This lesson follows a small helical binder as it is edited against its target, a bacterial dioxygenase.

Target sequence: MRGTVPFMTTDTPFHLAFPVHDLAKAEQFYGQLLGCAIGRRSLRWIDFDFFGHQITAHLRPEDCQAATSNKVDGDAVPVRHFGAILPWDHWQALADRLQAEEIDFLLAPKIRFKGKSGEQGTFFIRDPSGNALEFKTFKNKAQIFARGGDDDHI
Starting binder sequence: MKEIIKLLKEILELLKELEKIGASKEAQEHFFNNFSFALKVLSENKKPDEEKEKMYVKQLKEFEKELKKAIEKVKKEKQ

Folding the sequences together gives this model.
Amino acid sequence: MRGTVPFMTTDTPFHLAFPVHDLAKAEQFYGQLLGCAIGRRSLRWIDFDFFGHQITAHLRPEDCQAATSNKVDGDAVPVRHFGAILPWDHWQALADRLQAEEIDFLLAPKIRFKGKSGEQGTFFIRDPSGNALEFKTFKNKAQIFARGGDDDHI
Amino acid sequence: MKEIIKLLKEILELLKELEKIGASKEAQEHFFNNFSFALKVLSENKKPDEEKEKMYVKQLKEFEKELKKAIEKVKKEKQ
């Protein structure tokens, strides 16, 4: 038996457009560092296969402003961010690779609710244009959309 | 294709003007790097169909407009 269940992409992939200041740097970050296959390109935008979803980097430097930090579960992270919830082993492999590349994390890889039903991992990084990205994982995939009532009033 | 080449030449002259009037290194690198990326995409699509050619022309005109705005801003700062 394989060690993991393959991640299944929905028939309705998510789409996100976001601003970047430099398309070559975006291509290096999303295409090479994160391993996202490059789709269509134009002179002013690039499509990426972002873990089975389509994201489009648009050359809009005037829209690349630093996000204001807000606390999320006691950590100071930007409210505006995007990312993916990855299978645990994929999340760990990405975190390890980014650490080996000496990437500056907004929030270094950490495990929350360790030993509990909602055990999950997260980390935040920034792309070269200041966009915040969060990569999450859940020890139990059933917890991704769990309701609090399922935890016997915890 | 003739319009694309014309726009590329005009943008190159504007990049030279941006440097000559003393724009910041950050502004110069920004426009140069994005122009270089556009050249890379164009070199990979040497014979675009009519719709793609129209898209490239529109995108180059937008880039030129942004570059002209940057030049005017620098000139106003030096008055």

Every structure here is a computed model, and every verdict on binding is a prediction drawn from how that modelled interface scores, not a laboratory measurement.

## Round 1: tyrosine in place of Gln59

The edit is tyrosine in place of Gln59, on the binder's third helix. In the working design, Gln59 hydrogen-bonds to the target's Ser42 and to the backbone of its Leu43, and lies against the target's Leu43 and Arg44.

With tyrosine introduced, the predicted affinity of the binder for the target falls. Tyr59 keeps only the contact with Leu43, and the whole binder shifts. Its Asn34 trades hydrogen bonds to the backbone of the target's His21 and Leu23 for one to Asp22, and leaves Leu59. A likely reason is that the bulky ring cannot replace glutamine's polar contacts. The working design stays as it was.

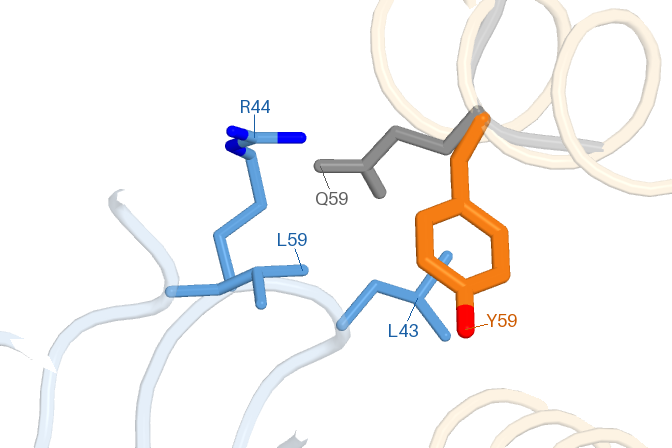
Tyrosine in place of Gln59, with the old binder laid onto the new pose: old side chain gray, new one orange, and the target's Leu43, Arg44 and Leu59 blue. Throughout, dashed lines are the polar contacts of just the one model drawn; a bond that most other predictions lack is treated as absent in the text.

## Round 2: glycine in place of Tyr56

The edit is glycine in place of Tyr56, also on the third helix. The tyrosine rests against the target's Leu43.

Binding to the target after this edit: strongly reduced, tentatively, by the prediction. The model finds no placement of the variant reliable enough to read contacts from. Glycine has no side chain beyond a hydrogen, so the loss of the ring that covered Leu43 probably matters. Tyr56 is kept.

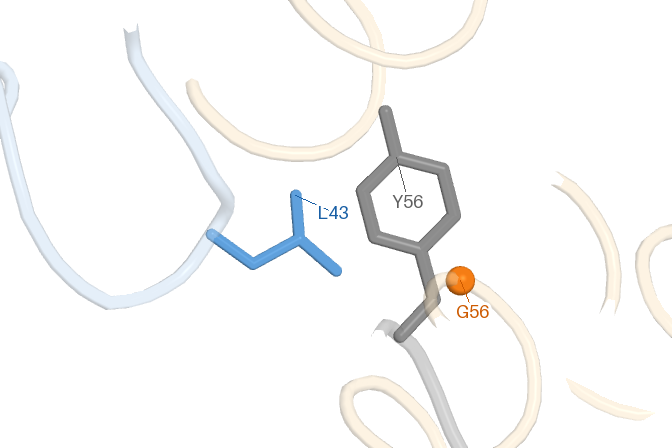
Glycine in place of Tyr56, beside the target's Leu43.

## Round 3: valine in place of Leu60

The edit is valine in place of Leu60, the next residue along from Gln59. Leu60 is another of the third helix's contacts with the target's Leu43.

In terms of binding the target, valine presumably makes the binder inferior to the working design. Val60 only grazes Leu43, while the binder's Phe37 gains a contact with the target's Arg41. Valine is just as greasy as leucine but shorter, which may be why it fills this spot less well. Leu60 stays.

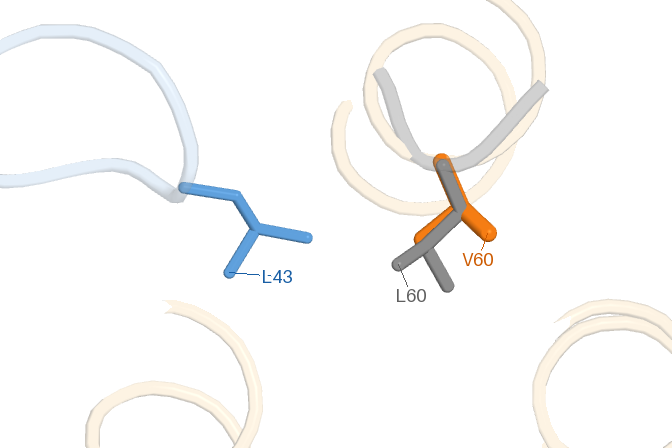
Valine in place of Leu60, beside the target's Leu43.

## Round 4: phenylalanine in place of Ala38

The edit is phenylalanine in place of Ala38, on the binder's second helix. The small alanine sits against the target's Leu43.

In the phenylalanine variant, predicted recognition of the target is poorer than in the working design. Phe38 touches both Leu43 and Leu59 of the target, and the binder's Phe37 and Val41 each pick up Arg41. Yet Asn34 loses its hydrogen bond to the backbone of Leu23, and the binder's Glu62 no longer lies against Arg44. The large ring may gain its own contacts at its neighbors' expense. Ala38 is retained.

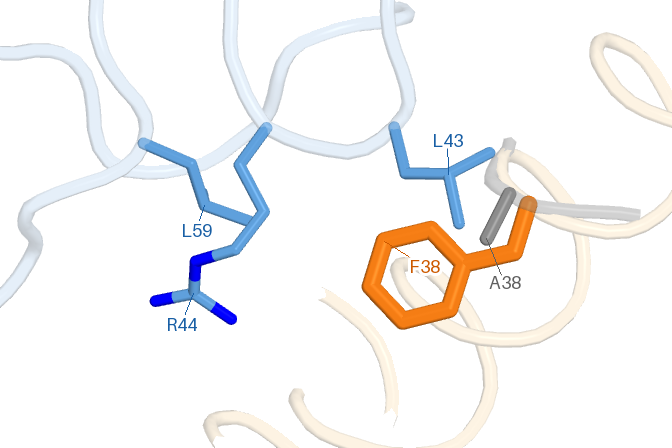
Phenylalanine in place of Ala38, with the target's Leu43, Arg44 and Leu59.

## Round 5: glutamate in place of Phe63

The edit is glutamate in place of Phe63, on the third helix. Phe63 has only a marginal contact with the target's Arg44.

Re: glutamate in place of Phe63 on this binder, the prediction is that it binds the target more loosely. Glu63 does form a salt bridge with Arg44. Elsewhere, Asn34 loses its hydrogen bonds to the backbone of the target's His21 and Leu23, and the binder's Met55 leaves Ser42. Swapping a greasy ring for a charge may carry a cost that the new salt bridge does not repay, though the contacts do not show where that cost arises. Phe63 remains.

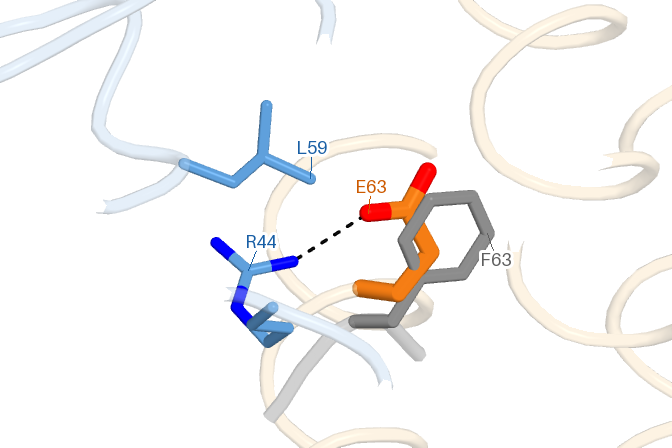
Glutamate in place of Phe63, with the target's Arg44 and Leu59.

## Round 6: leucine in place of Ala38

This round returns to Ala38 and its contact with the target's Leu43. The edit is leucine, larger than alanine but without an aromatic ring.

With leucine introduced, the predicted affinity of the binder for the target falls sharply. The modelled pose is too uncertain to say what Leu38 touches. As with phenylalanine, added bulk at this position is the plausible problem. Alanine is kept again.

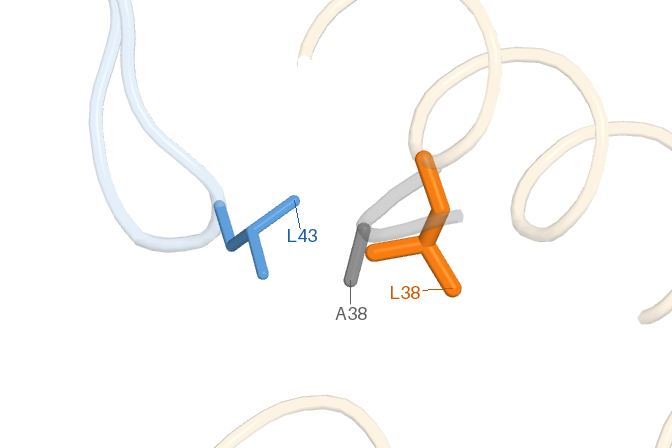
Leucine in place of Ala38, beside the target's Leu43.

## Round 7: tyrosine in place of Leu60

The edit is tyrosine in place of Leu60, the leucine that covers the target's Leu43. Where valine made this side chain shorter, tyrosine makes it larger and adds a polar hydroxyl.

Binding to the target after this edit: strongly reduced, tentatively, in the model's estimate. No dependable pose emerges, so there are no new contacts to interpret. Tyrosine's size or its hydroxyl may suit the site poorly, and this round cannot separate the two. Leu60 stays in the working design.

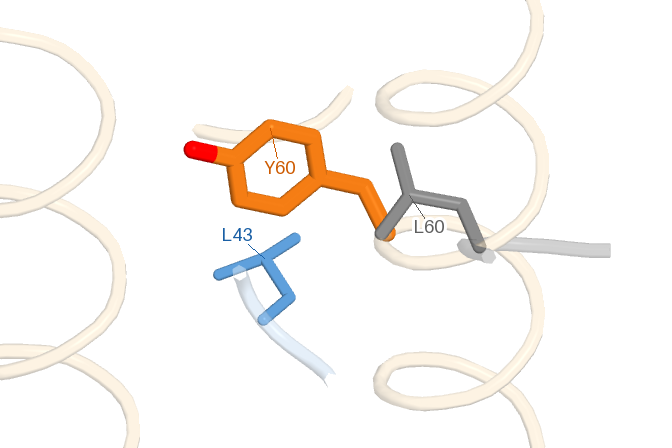
Tyrosine in place of Leu60, beside the target's Leu43.

## Round 8: isoleucine in place of Phe37

The edit is isoleucine in place of Phe37, on the second helix. The phenylalanine reaches the target's Leu23, Ala24 and Ile46, a largely greasy patch.

In terms of binding the target, isoleucine presumably makes the binder far inferior to the working design. Again the model cannot place the variant with confidence. Isoleucine is also greasy, so lost hydrophobicity is an unlikely explanation; the smaller, non-aromatic side chain may simply cover less of the patch. Phe37 is kept.

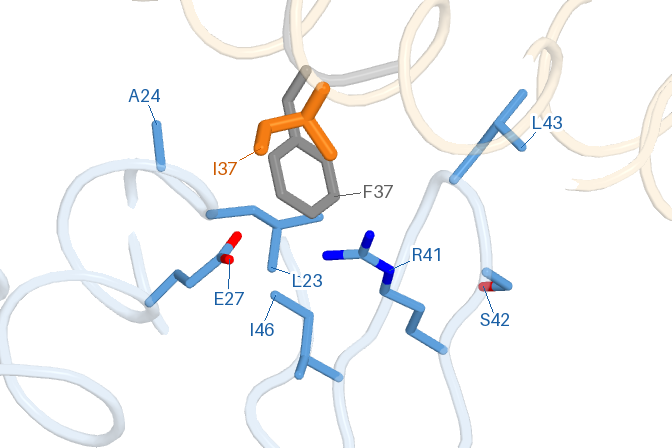
Isoleucine in place of Phe37, with the target's Leu23, Ala24, Glu27, Arg41, Ser42, Leu43 and Ile46.

## Round 9: isoleucine in place of Gln59

The edit is isoleucine in place of Gln59, whose hydrogen bonds reach the target's Ser42 and the backbone of Leu43. Isoleucine offers a greasy surface and no polar group.

In the isoleucine variant, predicted recognition of the target is poorer than in the working design. Ile59 still lies against Leu43 and Arg44, but its side chain cannot hydrogen-bond. The binder's Asn34 again swaps its backbone hydrogen bonds at His21 and Leu23 for one to Asp22, and loses Leu59. Phe37 gains a contact with Glu27, and Val41 one with Arg41. The missing polar contacts probably outweigh these gains. Gln59 is retained.

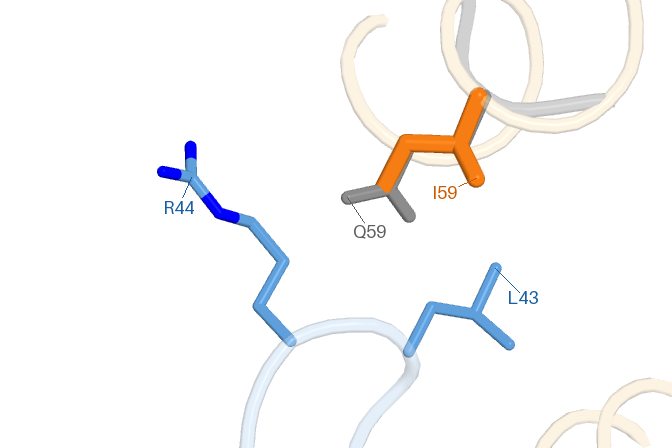
Isoleucine in place of Gln59, with the old binder laid onto the new pose and the target's Leu43 and Arg44 shown.

## Round 10: tyrosine in place of Ala38

The edit is tyrosine in place of Ala38, the small residue against the target's Leu43. It brings a ring like phenylalanine's, plus a hydroxyl.

Re: tyrosine in place of Ala38 on this binder, the prediction is that it binds the target much more loosely. Tyr38 still touches Leu43, but Asn34 loses its hydrogen bond to the backbone of His21. Excess size is again the simplest inference, in line with the other two replacements here. Ala38 stays.

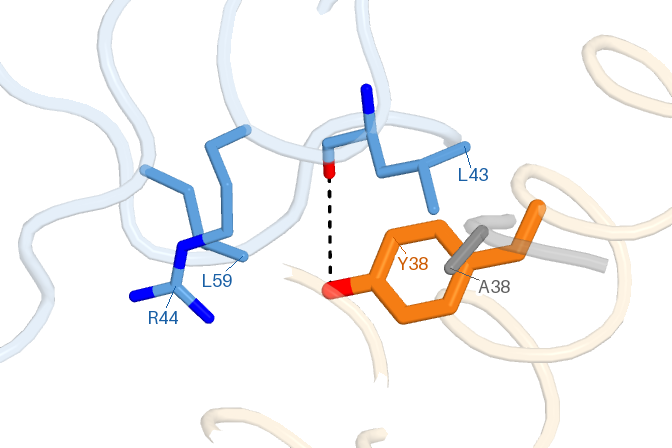
Tyrosine in place of Ala38, with the target's Leu43, Arg44 and Leu59.

## Round 11: arginine in place of Glu66

The edit is arginine in place of Glu66, on the third helix. Glu66 forms a salt bridge with the target's Arg44, although the target's own Glu62, a like charge, is close by.

With arginine introduced, the predicted affinity of the binder for the target falls sharply. The variant has no trustworthy pose. The edit turns an attraction to Arg44 into a likely repulsion, and the nearby Glu62 evidently does not compensate in the prediction. Glu66 is kept.

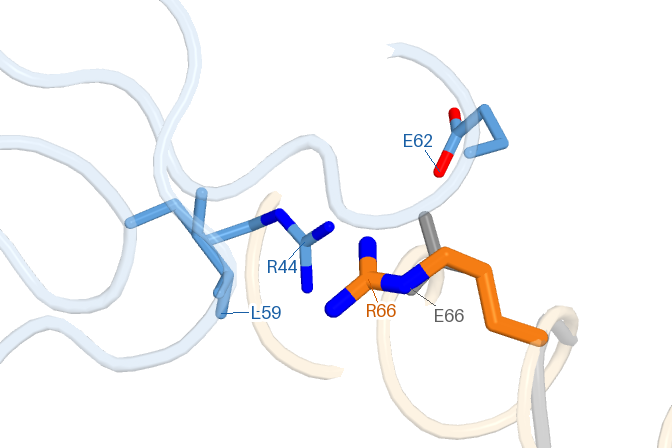
Arginine in place of Glu66, with the variant laid onto the earlier design's pose and the target's Arg44, Leu59 and Glu62 shown.

## Round 12: glutamate in place of Gln59

The edit is glutamate in place of Gln59. The two side chains are nearly the same size, but glutamate carries a negative charge. Gln59 is bonded to Ser42 and the backbone of Leu43, and lies against Leu43 and Arg44.

Binding to the target after this edit: improved, tentatively, according to the prediction. Glu59 keeps all of those contacts and adds hydrogen bonds to the target's Trp45 and to the backbone of Arg44. The binder's Val41 also meets Arg41. A negative, polar side chain plausibly suits a stretch of target that includes Arg44. Glu59 is carried forward in the working design.

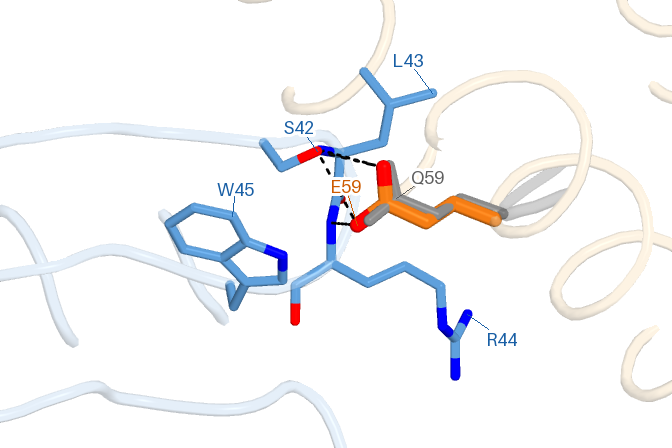
Glutamate in place of Gln59, with the target's Ser42, Leu43, Arg44 and Trp45.

## Round 13: threonine in place of His30

The edit is threonine in place of His30, on the second helix, made alongside Glu59. His30 lies against the target's Pro61.

In terms of binding the target, threonine presumably makes the binder superior to the working design. Thr30 leaves Pro61 and settles against His21, while the binder's Asn33 gains a hydrogen bond to Asp22 and rests against it. There are losses too: Phe37 leaves Ala24, and Glu59 gives up its bond to Trp45. The smaller threonine may let the neighboring asparagine engage better. Thr30 joins Glu59 in the working design.

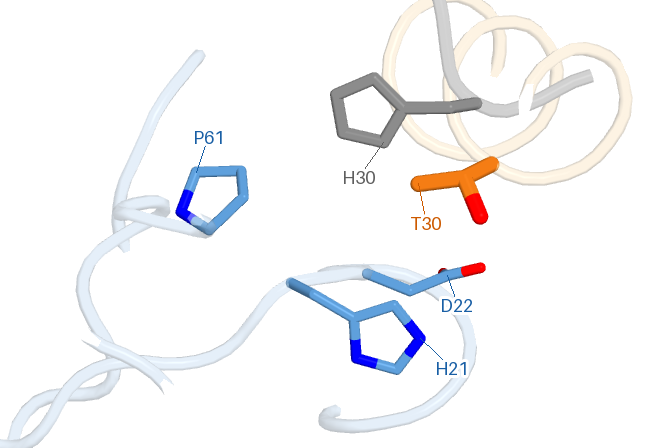
Threonine in place of His30, with the target's His21, Asp22 and Pro61.

## Round 14: arginine in place of Lys6

The edit is arginine in place of Lys6, on the binder's first helix. Lys6 has no lasting contact with the target.

In the arginine variant, predicted recognition of the target is about equal to that of the working design. Arg6 makes no steady contact either. A swap that preserves charge, away from the interface, would be expected to change little. Lys6 stays.

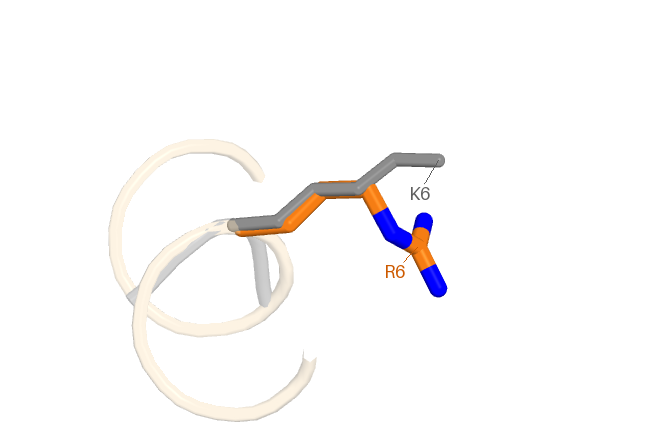
Arginine in place of Lys6, with no target residue close enough to be drawn.

## Round 15: arginine in place of Lys40

The edit is arginine in place of Lys40, on the second helix. Lys40 forms a salt bridge with the target's Glu27, but its positive charge also sits near Arg41.

Re: arginine in place of Lys40 on this binder, the prediction is that it binds the target about as well as the working design does. Arg40 keeps both the salt bridge and the unfavorable neighbor, so the preserved charge probably explains the similar result. Lys40 is retained.

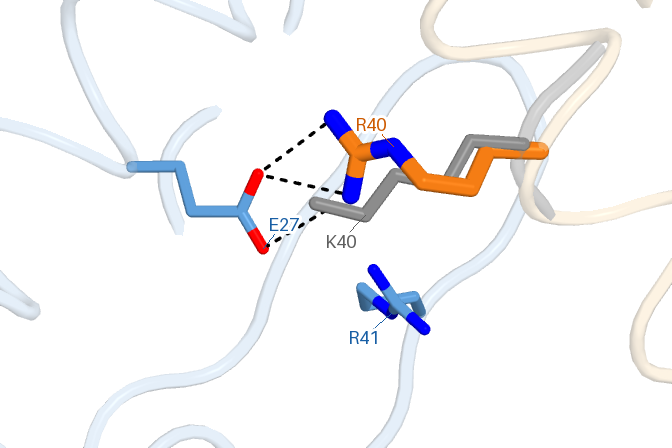
Arginine in place of Lys40, with the target's Glu27 and Arg41.

## Round 16: arginine in place of Lys73

The edit is arginine in place of Lys73, far along the third helix, where the lysine has no steady contact with the target.

With arginine introduced, the predicted affinity of the binder for the target holds roughly steady. Arg73 finds no lasting contact, and its charge matches lysine's, so little change is unsurprising. Lys73 stays.

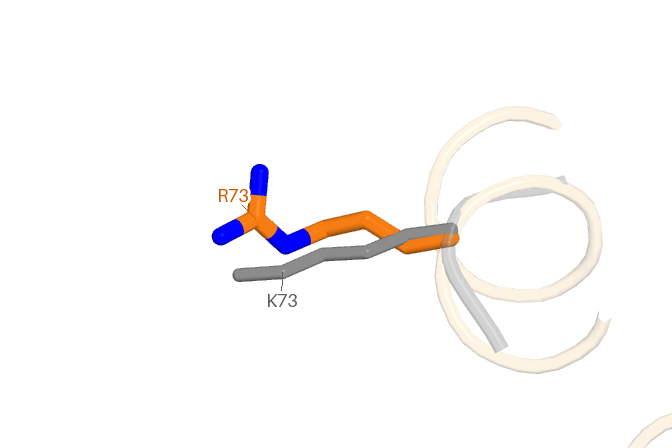
Arginine in place of Lys73, with no target residue close enough to be drawn.

## What this target wants from a binder

The best design overall is the one carrying Glu59 and Thr30, predicted to bind far better than the starting binder.

Final binder sequence: MKEIIKLLKEILELLKELEKIGASKEAQETFFNNFSFALKVLSENKKPDEEKEKMYVKELKEFEKELKKAIEKVKKEKQ

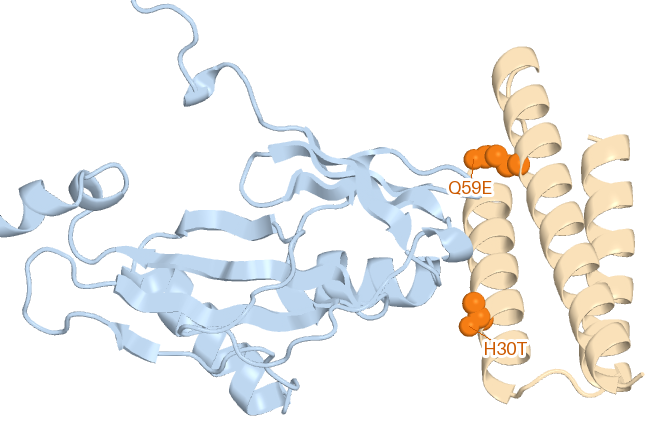
The whole complex, target pale blue and binder pale orange, with the side chains that differ from the start as orange spheres.

The predictions favor a greasy core around the target's Leu43, with each side chain sized to its place. Position 38 favors small alanine: phenylalanine, leucine and tyrosine all fare worse. Position 60 favors leucine over both shorter valine and larger tyrosine. Phenylalanine at 37 and tyrosine at 56 also look important, though each rests on a single replacement. Phe63 is favored over glutamate, for reasons the contacts leave unclear.

Around that core, the predictions favor polar and charged partners matched to the target. Position 59 wants a side chain that can hydrogen-bond, and glutamate does better than glutamine, while tyrosine and isoleucine do worse. Glu66 suits Arg44, and reversing its charge is strongly disfavored. Glu44 and Glu62 of the binder also form salt bridges, with Arg41 and Arg44, but neither was varied. At position 40, either lysine or arginine can pair with Glu27.

At position 30, threonine is favored over histidine, tested only with Glu59 already present. Asn33 and Asn34 bond with the target's loop at His21 to Leu23; they too were never varied, so their value is inferred from contacts alone.

The predictions advise against adding bulk at 38, giving up polarity at 59, or placing positive charge at 66. They also suggest that a new contact is not enough by itself: several edits gained one and still lost ground. Swapping lysine for arginine away from the interface is expected to make little difference.